An antibody approaching this site has a mixed surface to satisfy. Greasy side chains sit beside charges of both signs, and short helices give way to loops whose backbone offers hydrogen bonds of its own. Burying the greasy parts without stranding the polar ones is the chemical problem. The target is a PIN domain ribonuclease of the VapC toxin family, from the PVC group of bacteria.

Target sequence: MVLVDTSIWIDHFRKANGTLASLLEAEAVVIHPFVLGELACGNLSNRKEIIALLHALPSASKAEDDEILLFIERHHLMGRGIGLMDVHLLASCALDVRLLLTRDNGNRHQGRLQVPGADRQAS

The starting binder is an antibody Fv: VH: QVQLQHSGGGLEQPGGSLRISCAASGFRILLWDMSWVRQAPGKGLQWVSTITALGGDTHYADSVRGRFTVSRDTSKNMVYLQMNSLRVEDTALYYCVKLLGQDDFWGQGTLVTVSS VL: DIQMTQSPATLSVSPGETVTLSCRASQSVSDDVAWYRHKAGQAPMILVSGASTRLSGAPARFSGSGYGTEFTLTITSLQSEDFAVYYCLQDYSDPDTFGQGTKVEVK

This is the structural model for those sequences.
Amino acid sequence: MVLVDTSIWIDHFRKANGTLASLLEAEAVVIHPFVLGELACGNLSNRKEIIALLHALPSASKAEDDEILLFIERHHLMGRGIGLMDVHLLASCALDVRLLLTRDNGNRHQGRLQVPGADRQAS
Amino acid sequence: QVQLQHSGGGLEQPGGSLRISCAASGFRILLWDMSWVRQAPGKGLQWVSTITALGGDTHYADSVRGRFTVSRDTSKNMVYLQMNSLRVEDTALYYCVKLLGQDDFWGQGTLVTVSS
Amino acid sequence: DIQMTQSPATLSVSPGETVTLSCRASQSVSDDVAWYRHKAGQAPMILVSGASTRLSGAPARFSGSGYGTEFTLTITSLQSEDFAVYYCLQDYSDPDTFGQGTKVEVK
Repeated sequence: MVLVDTSIWIDHFRKANGTLASLLEAEAVVIHPFVLGELACGNLSNRKEIIALLHALPSASKAEDDEILLFIERHHLMGRGIGLMDVHLLASCALDVRLLLTRDNGNRHQGRLQVPGADRQAS
Repeated sequence: QVQLQHSGGGLEQPGGSLRISCAASGFRILLWDMSWVRQAPGKGLQWVSTITALGGDTHYADSVRGRFTVSRDTSKNMVYLQMNSLRVEDTALYYCVKLLGQDDFWGQGTLVTVSS
Repeated sequence: DIQMTQSPATLSVSPGETVTLSCRASQSVSDDVAWYRHKAGQAPMILVSGASTRLSGAPARFSGSGYGTEFTLTITSLQSEDFAVYYCLQDYSDPDTFGQGTKVEVK
């Protein structure tokens, strides 16, 4: 199961992201409550059907406020330009042991899968 | 498993109208960008239109904008191209295509002929 | 619209040769380029997406490269099924546009 960042959803609405479409077909997508909220605040074409689809997706675990503060300290996220929403996505992936699909500037149509809290693998 | 079955092609006069359609199976058209691509006799491939995944926004090549309308019925898993004000240069083999992702897939196409 | 210009228009070669096809975009398209092989009487087949990612249905003799405005498709050890027309496609900006095609024919 893969948690999908808001930016991937927004890009997909403009032009399909092949990784997201494949994950949706395979029923492997999880949505974070904050991502759902951000998308619902947007101007959605086919709004009724999209909101119904997003609402039917499995929901990610939302970290509590104290858990977020602890997560920031443990992972040294302070001073990195990371917003609170992004910290919540990372924390939820760590709580649920899930991959995160994020925008990849070098491959915008596919995105980048990552394992939150894991360092780069040495080969 | 993935199939794109075309229908609705044929002969029409300049200024006439025609609707071509594409039945998809093995995947949900709601989740993918679906496109029409055509090839005129002796010419290369030309993208015609796209209906986007989820939102269903429509995009058109300049040569067909205002004359052609792409649409879908997600409950029947069908994609349509309504072609109005047909011109001789619209004569082509029209492909319904799932162009994105690793599952890029092309139908066999349907022939549209516009002649007097 | 972004124009995709392919060269050469026609390439006459023998089986077993290595060939390189070129595609130039009128403006930067990042790596959002796909390559297709189109044999007469068949639907086009995608070979490469994202400029350099060979798709699972494409033989290993196909490789793509490029970024920005210049893209290439290389075919090593040409086989009989490779005598076809090849198209590049950009999907960076609406509308999507194909190049005019390169015909690879037997000498």

All the structures and outcomes here are computed, and none comes from an experiment. Residues are numbered sequentially along each chain, not by an antibody scheme. Binder residues are labelled heavy or light, and all others belong to the target. Each mutant is compared with the baseline, the best design up to that point.

We begin with heavy Asp33 to Gly, in CDR-H1. The aspartate rests against Ala16 and hydrogen bonds to its backbone. Carrying this substitution, the binder is predicted to bind much like the baseline. Glycine only grazes Ala16, but contacts appear elsewhere: heavy Leu31 bonds through its backbone to His12, heavy Trp32 meets Gly18, and light Asp91 bonds to His109. These may offset the loss. The starting design remains the baseline.

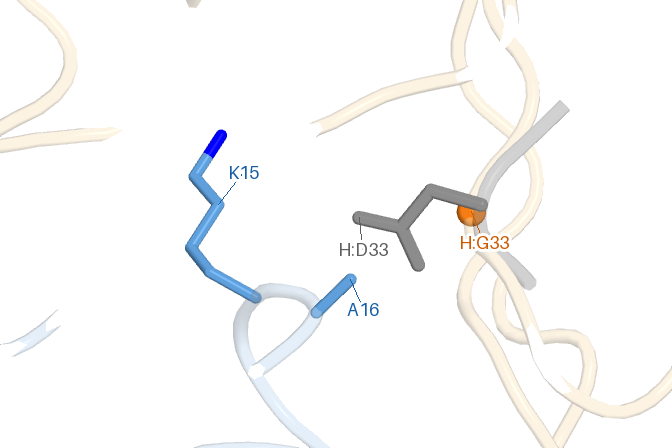
Heavy Asp33 to Gly beside Lys15 and Ala16, with the old side chain gray, the new residue orange and the target blue. Each close-up shows one of several predicted models, with close polar atoms joined by dashes; the text goes by what most predictions agree on, which may be fewer bonds.

The next mutant combines heavy Asp33 to Ile with heavy Leu54 to Ile. The leucine, in CDR-H2, nestles against His12, Phe13 and Ile50, and its backbone bonds to Asn46. The short version: likely much worse binding. The model cannot place the binder reliably, so there are no contacts to read. Isoleucine branches close to the backbone and could crowd either position, but this pair cannot tell us which.

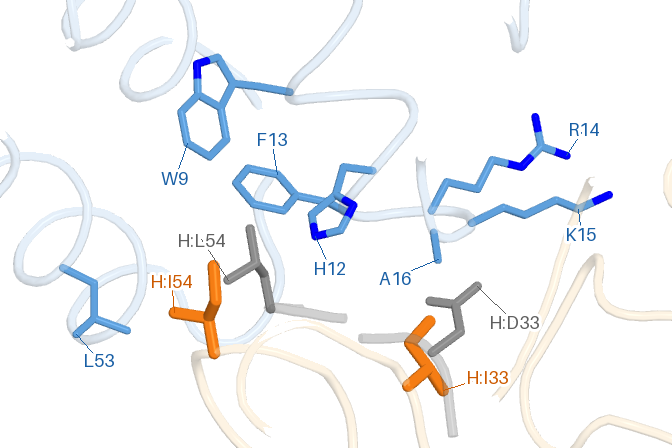
Heavy Leu54 to Ile and heavy Asp33 to Ile, with Trp9, His12, Phe13, Arg14, Lys15, Ala16 and Leu53.

Another pair is heavy Ala53 to Val and heavy Leu100 to Phe. The alanine touches His12, while the leucine, in CDR-H3, touches Ala16. The predicted affinity of this mutant, set against the baseline, comes out far behind. Again no trustworthy arrangement emerges. Both substitutions add bulk against the same stretch of target, so crowding is plausible, though neither can be singled out.

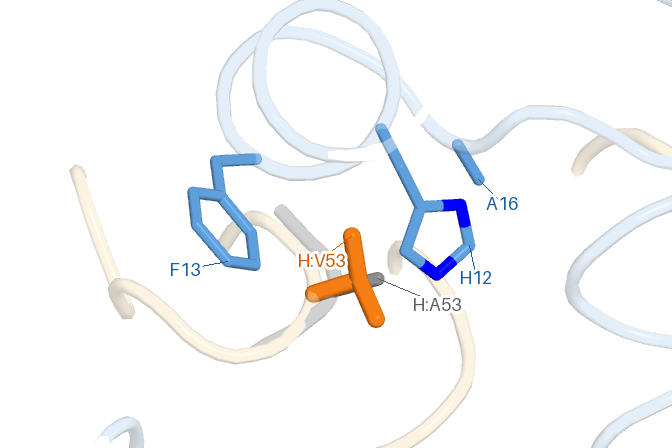
Heavy Ala53 to Val, with His12, Phe13 and Ala16.

Heavy Arg28 to Lys alters a CDR-H1 residue that forms a salt bridge with Glu25 and a hydrogen bond to the backbone of Leu24. Our model estimates that the substitution leaves binding about the same. Lysine loses both interactions, but lies against Glu25 and keeps a bond to it from its own backbone. The arginine's links may be worth little because water competes for them. The baseline stands.

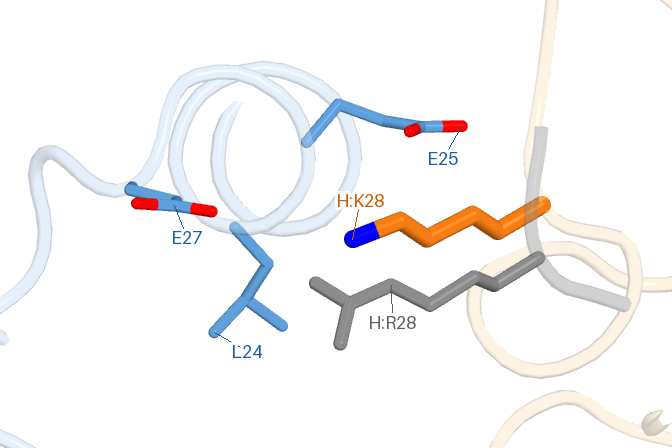
Heavy Arg28 to Lys, with Leu24, Glu25 and Glu27.

Now heavy Ala53 to Ser comes with heavy Asp57 to Phe, both in CDR-H2. The alanine contacts His12, and the aspartate hydrogen bonds to Ser45. For binding to the target, the pair is predicted to be beneficial, and it becomes the baseline. Serine adds a hydrogen bond to His12, while the phenylalanine ring spreads across Phe13, Arg14 and Ser45. Nearby, heavy Thr52 now touches Arg14 and bonds to the backbone of Phe13, and heavy Asp33 reaches Lys15. A small hydroxyl suits a histidine, and an aromatic face suits both another ring and an arginine. Either or both could explain the gain.

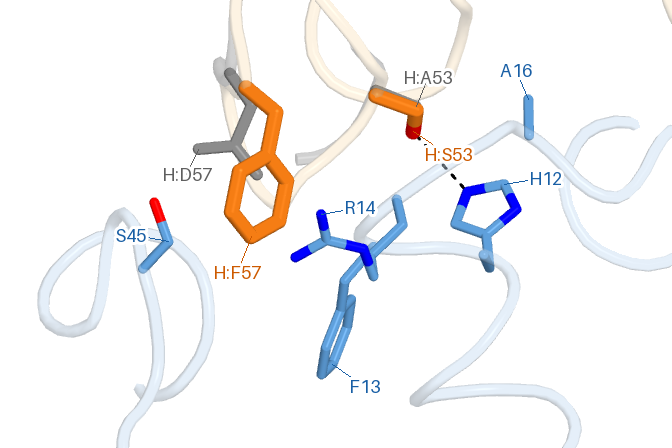
Heavy Asp57 to Phe and heavy Ala53 to Ser, with His12, Phe13, Arg14, Ala16 and Ser45.

Heavy Ser53 to Thr adds a methyl group to the residue now bonded to His12. With it, the binder is expected to bind about as well as the baseline. Threonine keeps the bond and also touches Ala16, and heavy Gly55 gains a backbone bond to Phe13. Since threonine is roughly the size of valine, bulk here seems unlikely to explain the earlier valine mutant by itself. Serine stays.

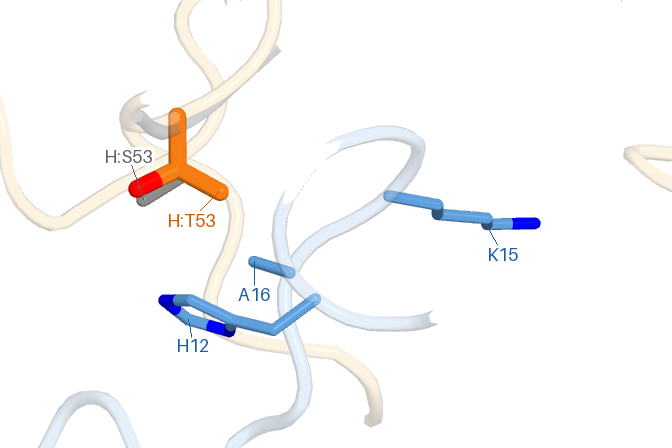
Heavy Ser53 to Thr, with His12, Lys15 and Ala16.

Light Ser30 to Phe changes a CDR-L1 residue that has no lasting contact with the target. In short, binding is likely unchanged. The ring finds no stable partner either, and the only addition is heavy Ser53 touching Ala16. A large side chain presumably offers little where it has nothing to cover, and this one is not kept.

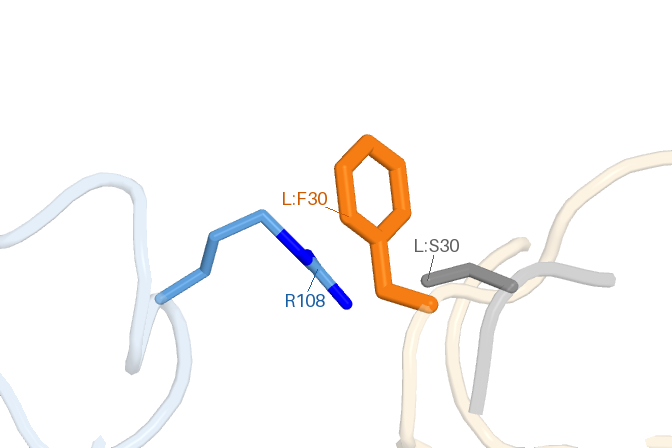
Light Ser30 to Phe, with Arg108.

Next is heavy Leu30 to Thr. In the baseline, this CDR-H1 leucine only brushes Asn46, Glu49 and Leu53. The mutant's computed affinity falls behind the baseline's. Threonine retains just a faint contact with Glu49, and heavy Thr74, in the framework, loses its hydrogen bond to that glutamate. New contacts, heavy Leu54 with Leu53 and light Asp91 with Lys15, do not make up for it. The leucine may help seat its neighbours, and it stays.

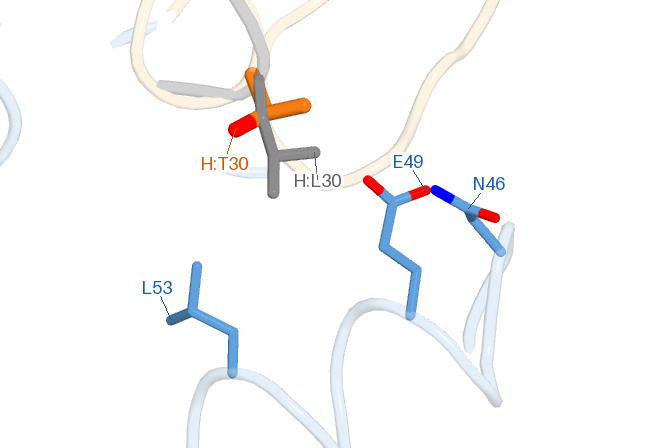
Heavy Leu30 to Thr, with Asn46, Glu49 and Leu53.

Heavy Asp33 to Ile now appears alone. The aspartate lies against Lys15 and Ala16, still bonded to the latter's backbone. Our model estimates that the substitution sharply diminishes binding, and it finds no dependable fit for the complex. Glycine also gave up that bond and was tolerated, so the likelier trouble is a branched, greasy group forced against a polar loop. This could also account for the earlier double isoleucine mutant.

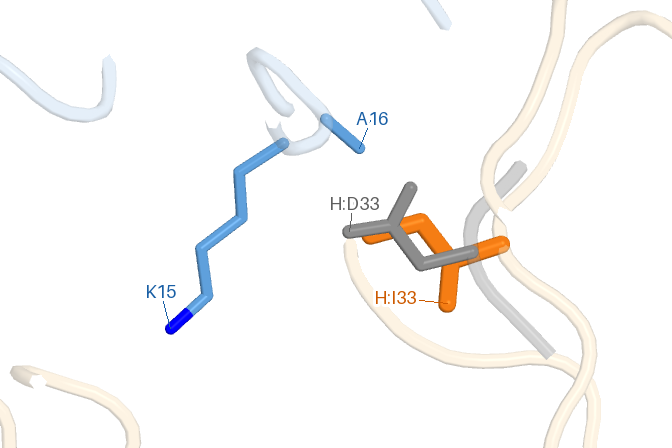
Heavy Asp33 to Ile, with Lys15 and Ala16.

The following mutant pairs heavy Phe57 to Gln with light Asp32 to Thr. The ring covers Phe13, Arg14 and Ser45, and the aspartate forms a salt bridge with Arg108. For binding, the combination is predicted to be detrimental. Glutamine merely skims Ser45, and threonine holds no steady contact. Heavy Thr52 lets go of Phe13 and Arg14, and heavy Asp33 of Lys15, although light Asp91 and light Asp96 pick up that lysine. Losing the ring, the salt bridge or both could be responsible. Neither substitution is kept.

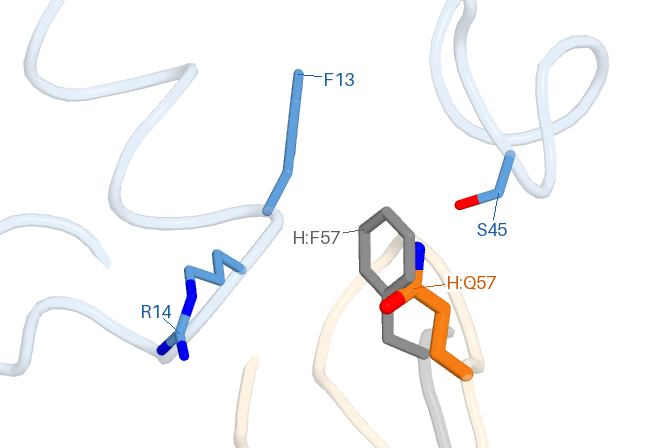
Heavy Phe57 to Gln, with Phe13, Arg14 and Ser45.

Heavy Leu54 to Met varies the residue sitting among Trp9, His12, Phe13 and Ile50. Carrying methionine, the binder is predicted to bind better, and this becomes the baseline. The new side chain keeps those contacts and extends to Leu53, with the backbone bond to Asn46 intact. Heavy Ser53 also bonds to the backbone of His12, and heavy Gly55 to that of Phe13. A longer, flexible, unbranched chain probably fills this hydrophobic pocket more fully and lets the loop settle closer.

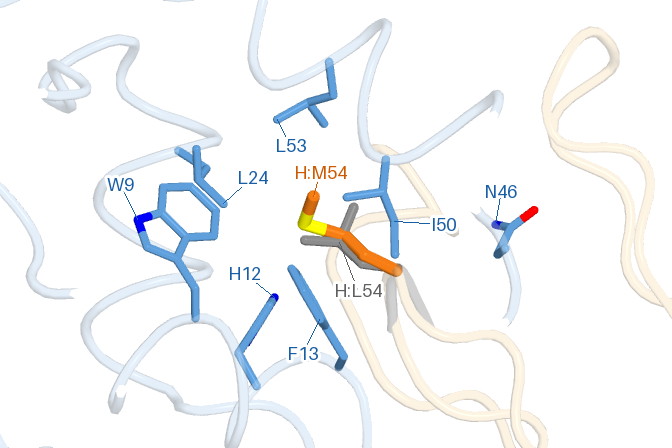
Heavy Leu54 to Met, with Trp9, His12, Phe13, Leu24, Asn46, Ile50 and Leu53.

Along the same loop comes heavy Gly56 to Ser, where the glycine makes only glancing contact with Phe13. The short version: likely no change in binding. Serine touches Asn46 and hydrogen bonds to it, but heavy Gly55 loses its backbone bond to Phe13. This looks like an even trade, and glycine stays.

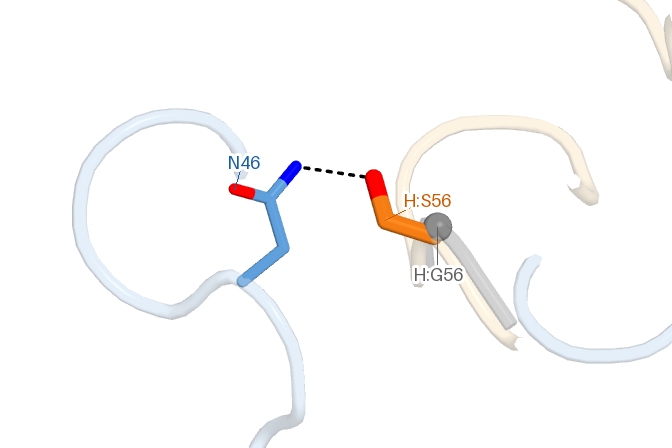
Heavy Gly56 to Ser, with Asn46.

Heavy Phe57 to Glu arrives together with light Tyr92 to Lys. The phenylalanine spans Phe13, Arg14 and Ser45, while the tyrosine, in CDR-L3, has no consistent partner. Set against the baseline, the predicted affinity comes out far behind. Glutamate hardly reaches Arg14 and Ser45, and forms no salt bridge despite its charge. The lysine lands near the similarly charged Arg108, and heavy Gly55 loses its bond to Phe13. Lost packing and repulsion may both contribute, and the baseline holds.

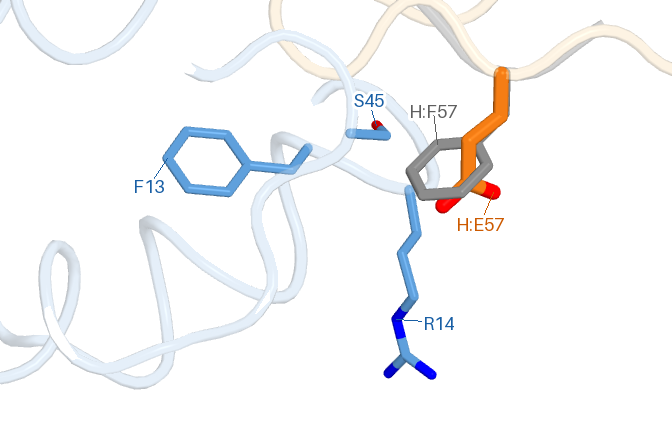
Heavy Phe57 to Glu, with Phe13, Arg14 and Ser45.

Heavy Thr52 to Leu replaces a residue that leans on Arg14 and hydrogen bonds to the backbone of Phe13. The model estimates that this greatly weakens binding. Leucine still touches Arg14 but has no hydroxyl to make the bond. Heavy Ser53 also loses its packing against His12, and heavy Phe57 comes away from Phe13 and Arg14. The larger side chain seems to prop the loop off the target, so threonine stays.

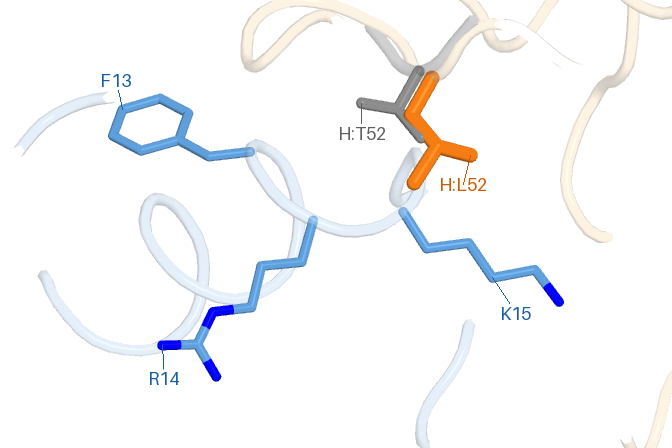
Heavy Thr52 to Leu, with Phe13, Arg14 and Lys15.

Heavy Leu99 to Tyr changes a CDR-H3 residue with no persistent target contact. For binding to the target, the substitution is predicted to be beneficial, and it is kept. Tyrosine lies against Ala16 and Gly18, and hydrogen bonds to their backbones and that of His109. Light Tyr92 now meets Arg108, while heavy Trp32 gives up a bond to Glu25. A long ring tipped with a hydroxyl can apparently reach backbone groups that leucine could neither touch nor bond to.

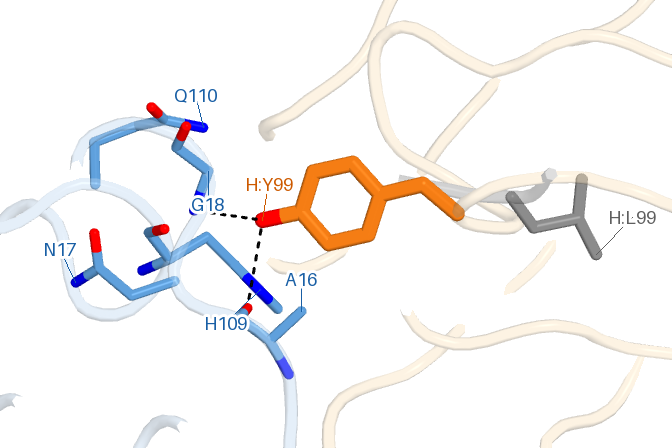
Heavy Leu99 to Tyr, with Ala16, Asn17, Gly18, His109 and Gln110.

That mutant is the best design overall. It carries heavy Ala53 to Ser, heavy Leu54 to Met, heavy Asp57 to Phe and heavy Leu99 to Tyr. It is predicted to bind far better than the starting design, with a confidently modelled interface.

Final sequences: VH: QVQLQHSGGGLEQPGGSLRISCAASGFRILLWDMSWVRQAPGKGLQWVSTITSMGGFTHYADSVRGRFTVSRDTSKNMVYLQMNSLRVEDTALYYCVKYLGQDDFWGQGTLVTVSS VL: DIQMTQSPATLSVSPGETVTLSCRASQSVSDDVAWYRHKAGQAPMILVSGASTRLSGAPARFSGSGYGTEFTLTITSLQSEDFAVYYCLQDYSDPDTFGQGTKVEVK

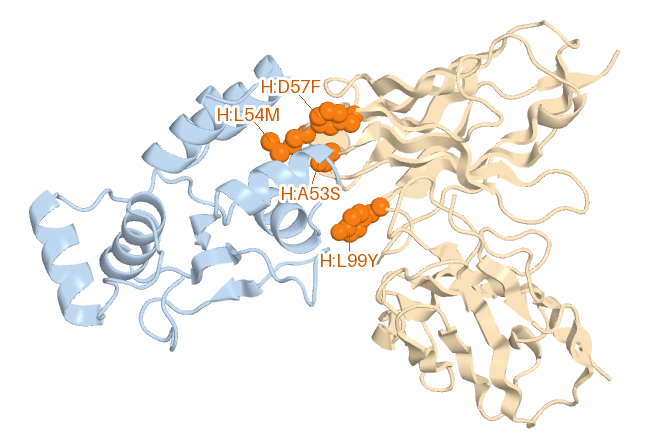
The final complex, with the target pale blue, the binder pale orange and the side chains that differ from the start as orange spheres.

The predictions favor a binder that grips the target from His12 to Ala16, largely through CDR-H2. That means a small hydroxyl side chain at heavy 52 for the backbone of Phe13, and serine or threonine at heavy 53 for His12. Heavy 54 does best with a flexible hydrophobe in the pocket formed by Trp9, His12, Phe13, Ile50 and Leu53. An aromatic ring at heavy 57 appears to suit Phe13 and Arg14, though it was never varied alone. Tyrosine at heavy 99 extends the grip to Gly18 and His109.

Around this core, the predictions favor keeping leucine at heavy 30 and a compact residue at heavy 33, while the substitutions tried at heavy 28, heavy 56 and light 30 make little difference. They argue against greasy bulk at heavy 33 or heavy 52, where the binder meets the target's backbone. More tentatively, they also argue against polar replacements for the heavy 57 ring, and against removing negative charge or adding positive charge beside Arg108.